Interviewer: The target is a GYD domain-containing protein from the Terrabacteria group.

Its sequence is: MPIYLMLTTLTGKGVQTLKSNPGRLREVNRDVEELGAHVLHQWASLGAYDFVNVVEAPDDLTIARVSVALGARGSAKIESLPLVEVDALLQSLEG

The starting binder is: SEEEYEADLESNMEYAKKQLKRIDNLEKEGKITKKDRRELVEIVLAALGPVVEEFRENNFKGYDAALKEYKALIKKYLN

Computed backbone of the complex, before any changes:
Amino acid sequence: MPIYLMLTTLTGKGVQTLKSNPGRLREVNRDVEELGAHVLHQWASLGAYDFVNVVEAPDDLTIARVSVALGARGSAKIESLPLVEVDALLQSLEG
Amino acid sequence: SEEEYEADLESNMEYAKKQLKRIDNLEKEGKITKKDRRELVEIVLAALGPVVEEFRENNFKGYDAALKEYKALIKKYLN
């Protein structure tokens, strides 16, 4: 199943929501699962992004739905990158 | 500060424009259907309305420009 890197930046509203209700992150993770994506790994990040997620999903449509649904709340902006295993990339170039 | 908040709202407007462009590209690449594109576009534009309203509610001088941009995005993506 395809793997995606999802990079999250909180909006000003998102920062306020997290400060007042830290448990909101777990609710968001459940919403992601309900949309058909599975969070494999999740980190809070120090720097340009606030959260980093490695996510499994069947296709780009699923990731687009997650990104749009989460973004529509006004709390987060999401960048998504499809990931390819390095060994798979190298094999395709050698073949 | 109010300057930081207005800048945050402007960033949300720019993010919405990036989402709309990405959704269009997915359809052009054959990765989503026209129906899927329409659905996602409608969600993004519906969510952008409250962002524009925040400019009005805070009396930010960027309100007229934000409203004009919002109407233009509706025409471009839902036409």

Designer: All the structures and effects discussed here come from computation, and none from experiment.

Interviewer: What happens with leucine in place of the binder's Lys31?

Designer: Predicted binding is greatly reduced. Lys31, in the loop after the binder's first helix, forms a salt bridge with the target's Asp60, and with leucine the complex cannot be modelled reliably. Leucine has no charge to offer the carboxylate, which suggests that this pairing helps position the binder.

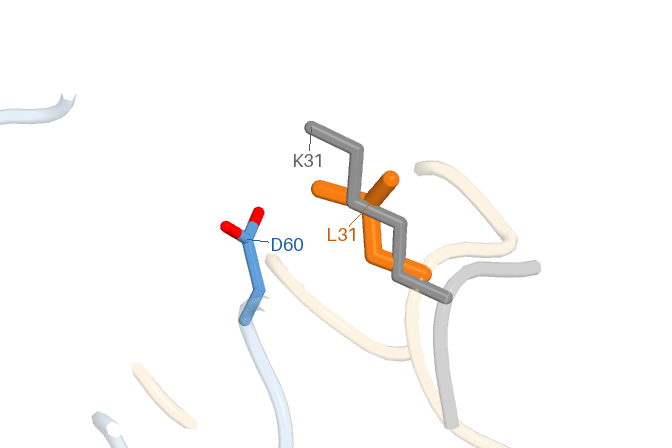
Leucine in place of Lys31 beside the target's Asp60, with the old side chain gray, the new one orange and target residues blue. These views use one predicted model apiece and draw its polar contacts as dashes; a bond that most other predictions lack is treated as absent in the text.

Interviewer: And valine in place of the binder's Asp36?

Designer: That comes out far behind in the prediction. Asp36, on the second helix, rests against the target's Leu61 and makes a salt bridge with its Arg65. The variant has no dependable binding arrangement. Valine could in principle suit Leu61, but it cannot pair with the arginine.

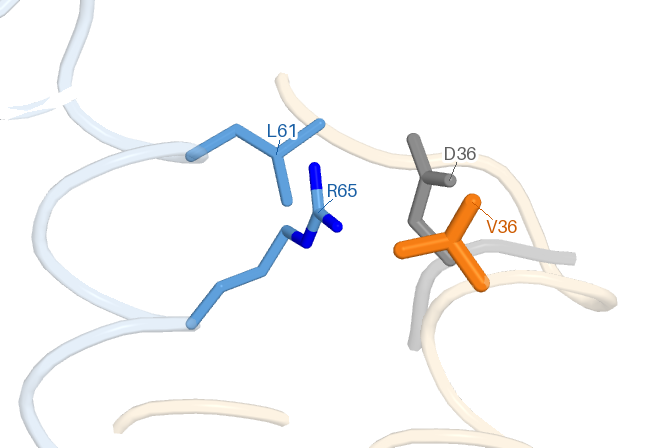
Valine in place of Asp36, with the target's Leu61 and Arg65.

Interviewer: What about tyrosine in place of Asp36?

Designer: It too is predicted to be severely damaging, and again the binder's placement is uncertain. Aromatic rings can stack against arginine, but there is no sign of that compensating here. Both the small and the large replacement remove the negative charge, so I infer that the bridge to the target's Arg65 matters.

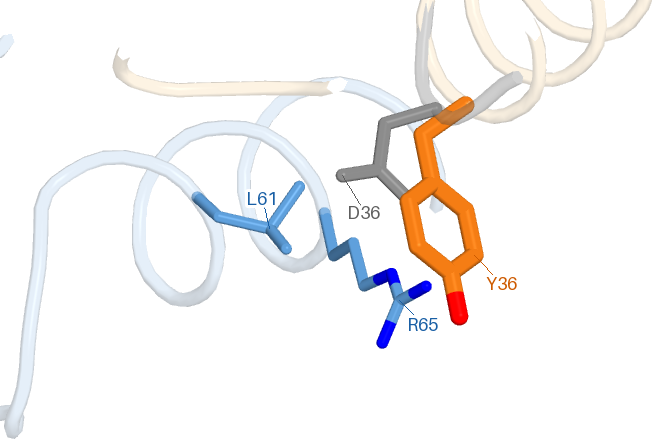
Tyrosine in place of Asp36, laid onto the earlier design's pose, with the target's Leu61 and Arg65.

Interviewer: What does leucine do in place of the binder's Ile23?

Designer: It is predicted to boost binding, and this variant becomes the parent sequence. Ile23, on the first helix, only grazes the target's Val68. Leucine brushes both Val68 and Ala64, and the binder's Leu40 now settles against Ala64 too. Moving the side chain's branch point outward may let the binder fit this nonpolar patch more snugly.

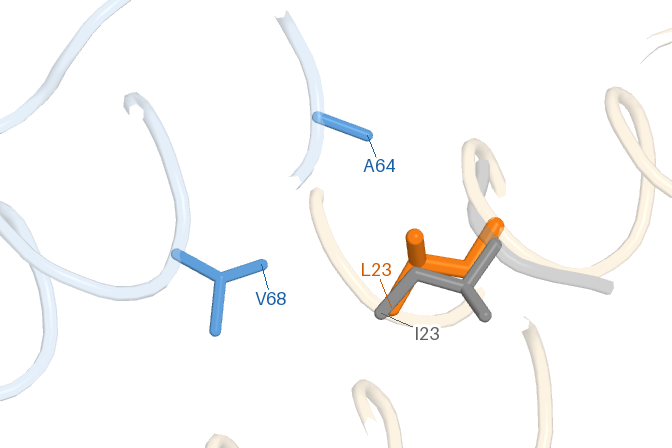
Leucine in place of Ile23, with the target's Ala64 and Val68.

Interviewer: How does glutamate fare in place of the binder's Ile43?

Designer: It ranks lower than the parent sequence. From the second helix, either residue touches the target's Val68, but glutamate brings a charge to a hydrophobic surface, which is probably costly. The binder's Tyr15 also loses its packing with the target's Ile78, and Leu40 loses its contact with Ala64.

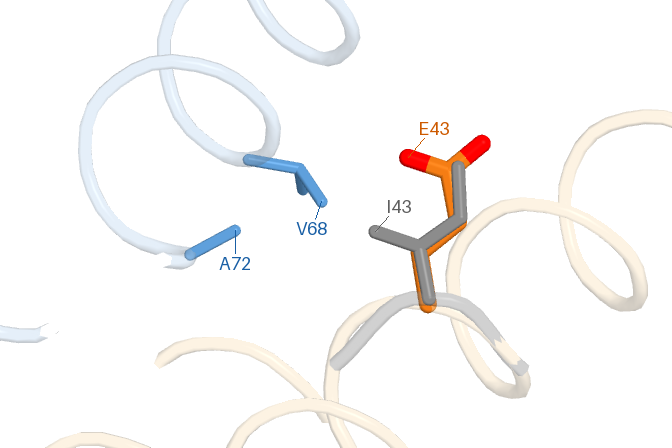
Glutamate in place of Ile43, with the target's Val68 and Ala72.

Interviewer: And phenylalanine in place of the binder's Leu40?

Designer: Predicted binding falls sharply. Leu40, on the second helix, lies against the target's Ala64, Arg65 and Val68, whereas the variant yields no trustworthy complex. Both side chains are hydrophobic, so the likely trouble is shape: a broad, rigid ring may not fit where leucine does.

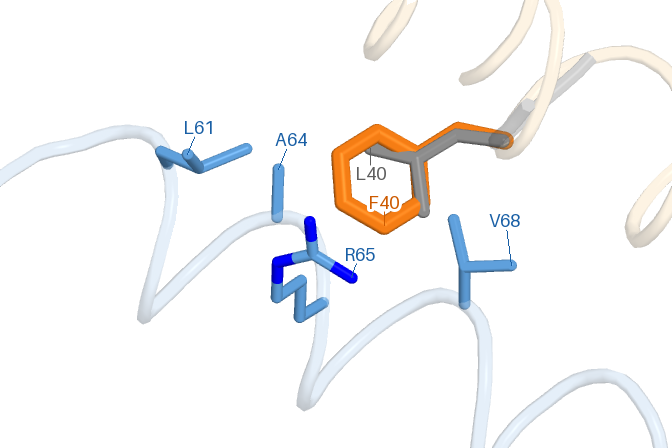
Phenylalanine in place of Leu40, laid onto the earlier design's pose, with the target's Leu61, Ala64, Arg65 and Val68.

Interviewer: What about serine in place of the binder's Thr33?

Designer: The substitution is predicted to be tolerated, with no real gain, so it is not carried forward. Neither residue makes lasting contact with the target from this loop position. Serine keeps the hydroxyl and drops only a methyl group, so there is little to disturb.

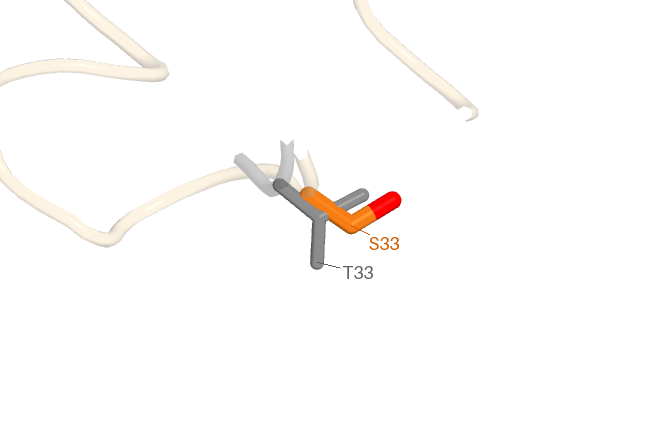
Serine in place of Thr33, with no target residue close enough to be drawn.

Interviewer: What is the effect of phenylalanine in place of the binder's Tyr15?

Designer: It ranks far lower. Tyr15, on the first helix, lies against Lys77 and Ile78 on a target strand and hydrogen bonds to the Ile78 backbone. Phenylalanine keeps no consistent contact with the target, and the binder's Leu40 comes away from Ala64. Since only the hydroxyl is removed, its hydrogen bond probably holds the ring in position.

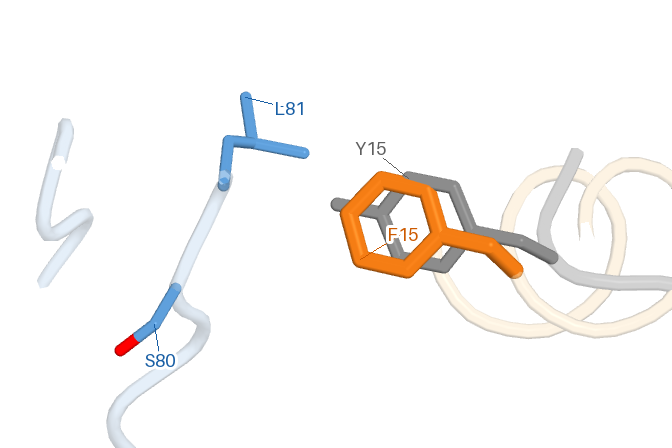
Phenylalanine in place of Tyr15, with the old binder laid onto the new pose and the target's Ser80 and Leu81 drawn.

Interviewer: And proline in place of the binder's Ile32?

Designer: That is predicted to diminish binding greatly. Proline still touches the target's Leu61 from the loop, as isoleucine does, but other contacts shift. The binder's Asp36 loses Leu61, and Leu40 loses Ala64. Meanwhile Arg22 meets the target's Ala64, and both Arg22 and Tyr15 gain hydrogen bonds to its Ser67, the tyrosine through that residue's backbone. These exchanges alone do not explain so large a drop, though proline's constrained backbone may distort the loop.

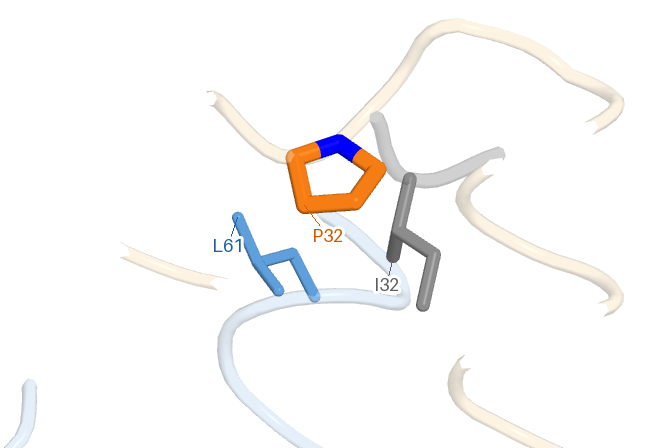
Proline in place of Ile32, with the target's Leu61.

Interviewer: What happens with arginine in place of the binder's Ser11?

Designer: The variant comes out far behind in the prediction. Ser11, on the first helix, hydrogen bonds to the target's Lys77, and with arginine no convincing complex emerges. A long, positive side chain beside that lysine could cause both crowding and repulsion.

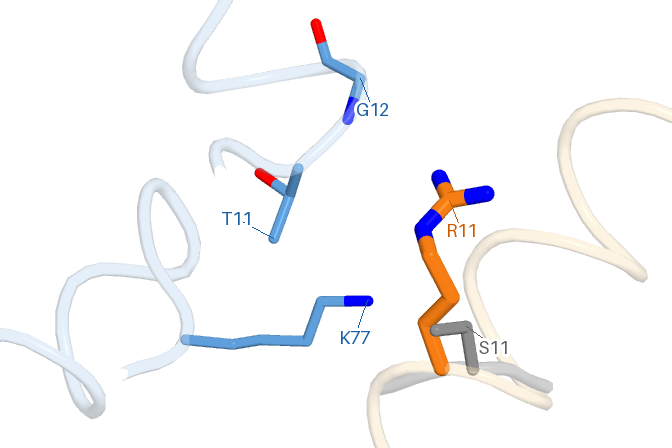
Arginine in place of Ser11, laid onto the earlier design's pose, with the target's Thr11, Gly12 and Lys77.

Interviewer: How about phenylalanine in place of the binder's Arg22?

Designer: Predicted binding is essentially unchanged, and the parent sequence stays. Arg22, on the first helix, just skims the target's Ser80. Phenylalanine leans on Ala64 instead, and the binder's Leu23 sits more firmly on Val68. There seems to be room for a ring, although these contacts bring no net benefit.

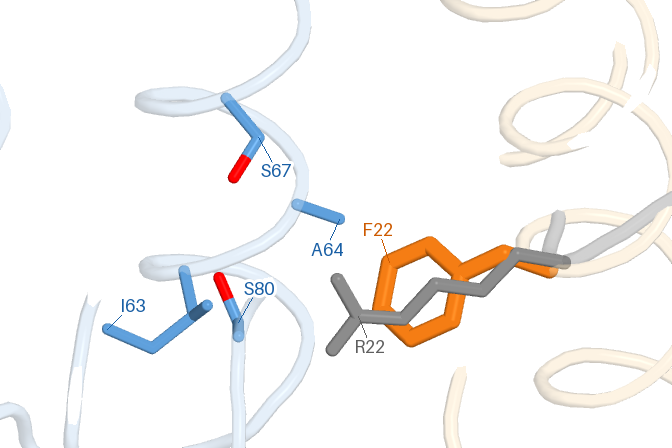
Phenylalanine in place of Arg22, with the target's Ile63, Ala64, Ser67 and Ser80.

Interviewer: And histidine in place of the binder's Gln19?

Designer: It is predicted to be very damaging. Gln19, on the first helix, has only glancing contact with the target's Ser67 and Val68, yet the histidine variant cannot be placed with confidence. Such light contacts do not account for the result. Perhaps the space admits a flexible amide more readily than a ring.

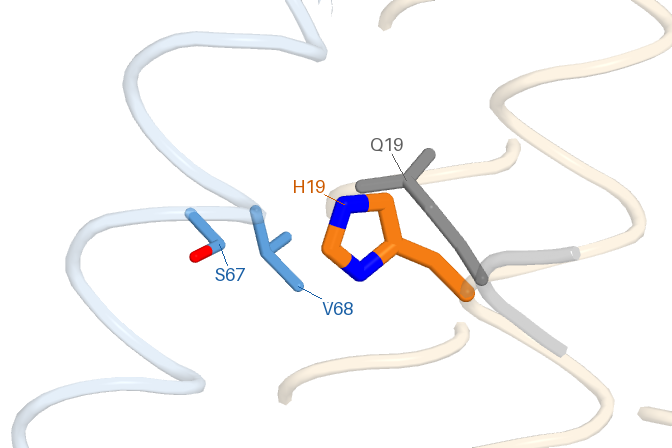
Histidine in place of Gln19, with the target's Ser67 and Val68.

Interviewer: What does methionine do in place of the binder's Val44?

Designer: It ranks about level with the parent sequence and is not kept. Both residues contact the target's Val68 from the second helix. The binder's Tyr15 trades its hydrogen bond to the Ile78 backbone for one to the Ser67 backbone, and also meets the target's Gly71. The longer side chain seems to be accommodated while the tyrosine finds another partner.

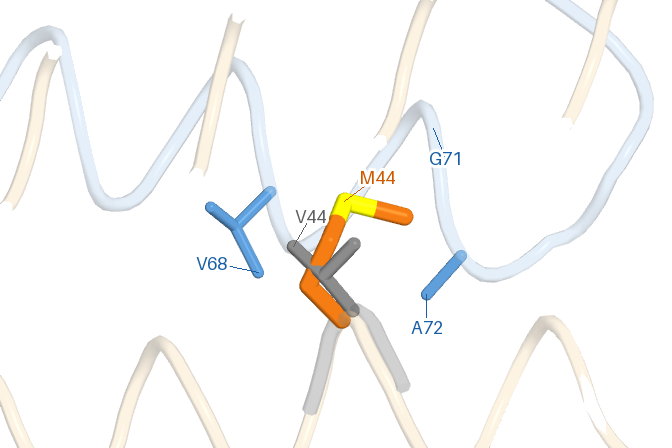
Methionine in place of Val44, with the target's Val68, Gly71 and Ala72.

Interviewer: What about serine in place of the binder's Tyr15?

Designer: Predicted binding is heavily reduced, and no reliable complex is found. Serine has a hydroxyl, but is probably too short to reach the target's Ile78 backbone or cover Lys77. Taken with the phenylalanine variant, this suggests that the position needs ring and hydroxyl together.

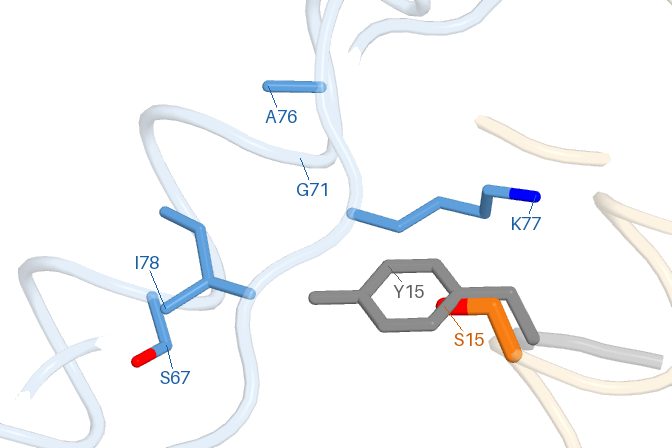
Serine in place of Tyr15, laid onto the earlier design's pose, with the target's Ser67, Gly71, Ala76, Lys77 and Ile78.

Interviewer: And phenylalanine in place of the binder's Lys31?

Designer: That ranks far lower, with the binder's position unresolved. Like leucine, phenylalanine gives up the salt bridge to the target's Asp60. Neither aliphatic nor aromatic bulk appears to make up for the positive charge.

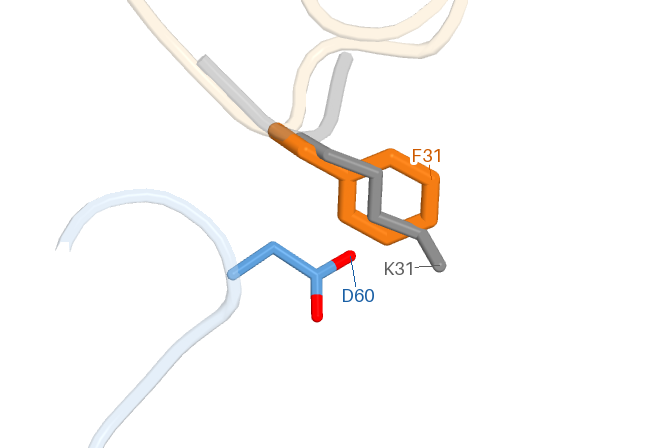
Phenylalanine in place of Lys31, with the target's Asp60.

Interviewer: How does glutamine fare in place of the binder's Asn12?

Designer: It is predicted to be advantageous, and it joins Leu23 in the parent sequence. Asn12, on the first helix, only just reaches the target's Thr11 and Lys77, while glutamine makes firm contact with Thr11. The extra methylene probably closes a gap to this target loop while keeping the polar amide.

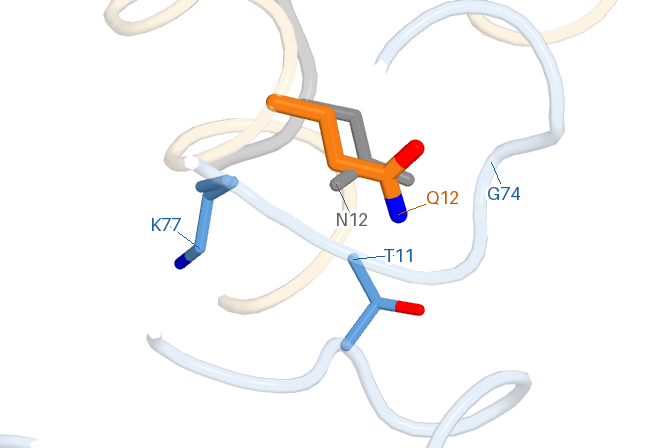
Glutamine in place of Asn12, with the target's Thr11, Gly74 and Lys77.

Interviewer: What happens with tryptophan in place of the binder's Arg22?

Designer: The variant comes out ahead in the prediction and becomes the parent sequence. Where arginine skims the target's Ser80, tryptophan spreads over Ile63, Ala64 and Ser67 on the helix and Ser80 on the strand. Phenylalanine rests only on Ala64 and brings no gain, so the indole's greater span is the likely advantage, though the two are compared in slightly different parents.

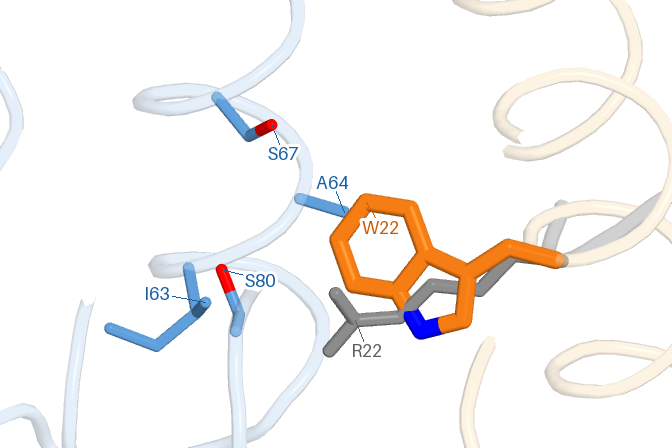
Tryptophan in place of Arg22, with the target's Ile63, Ala64, Ser67 and Ser80.

Interviewer: And phenylalanine in place of the binder's Ile43?

Designer: It is predicted to diminish binding. The ring keeps the contact with the target's Val68 and adds Ala72, but the binder's Leu40 loses Ala64, as it does with glutamate here. The added bulk may ease the helices apart, costing more than the new contact returns.

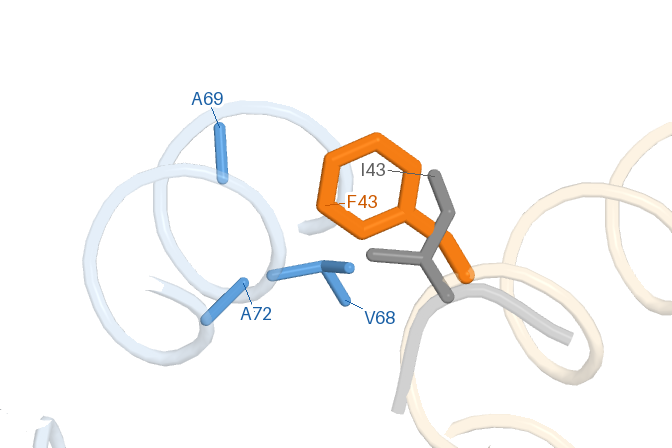
Phenylalanine in place of Ile43, with the target's Val68, Ala69 and Ala72.

Interviewer: Which design ranks highest overall?

Designer: The one with glutamine in place of Asn12, tryptophan in place of Arg22 and leucine in place of Ile23. It ranks far higher than the starting binder, and its interface is predicted with confidence.

Its sequence is: SEEEYEADLESQMEYAKKQLKWLDNLEKEGKITKKDRRELVEIVLAALGPVVEEFRENNFKGYDAALKEYKALIKKYLN

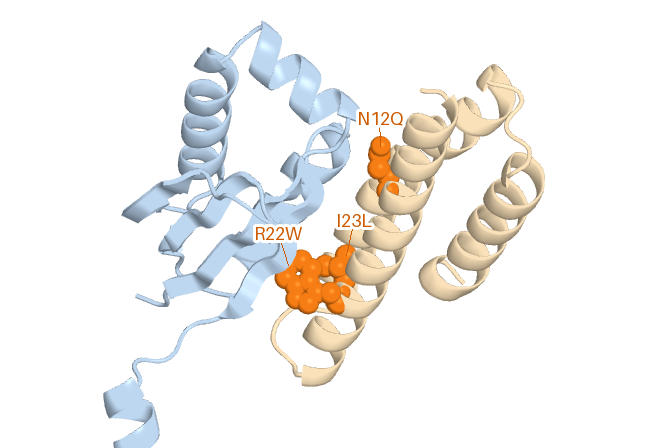
The whole final complex, with the target pale blue, the binder pale orange and the side chains that differ from the start as orange spheres.

Interviewer: What does this target want from a binder?

Designer: The predictions favor nonpolar cover over the target's Ala64, Val68 and Ala72, supplied by the binder's Leu23, Leu40, Ile43, Val44 and Ala47, with Ile32 against the target's Leu61. They favor complementary charges nearby: the binder's Lys31 for Asp60, and its Asp36 for Arg65. Along the target's strand they favor tyrosine at binder position 15, bonding to the Ile78 backbone, and the small, polar Ser11 beside Lys77. The predicted gains all come from improving the fit of residues that start in marginal contact: glutamine at 12, a broad indole at 22 and leucine at 23.

They disfavor trading either salt bridge for hydrophobic bulk, or stripping Tyr15 of its ring or hydroxyl. Also to be avoided in the binder are phenylalanine at 40 or 43, glutamate at 43, arginine at 11, histidine at 19 and proline at 32.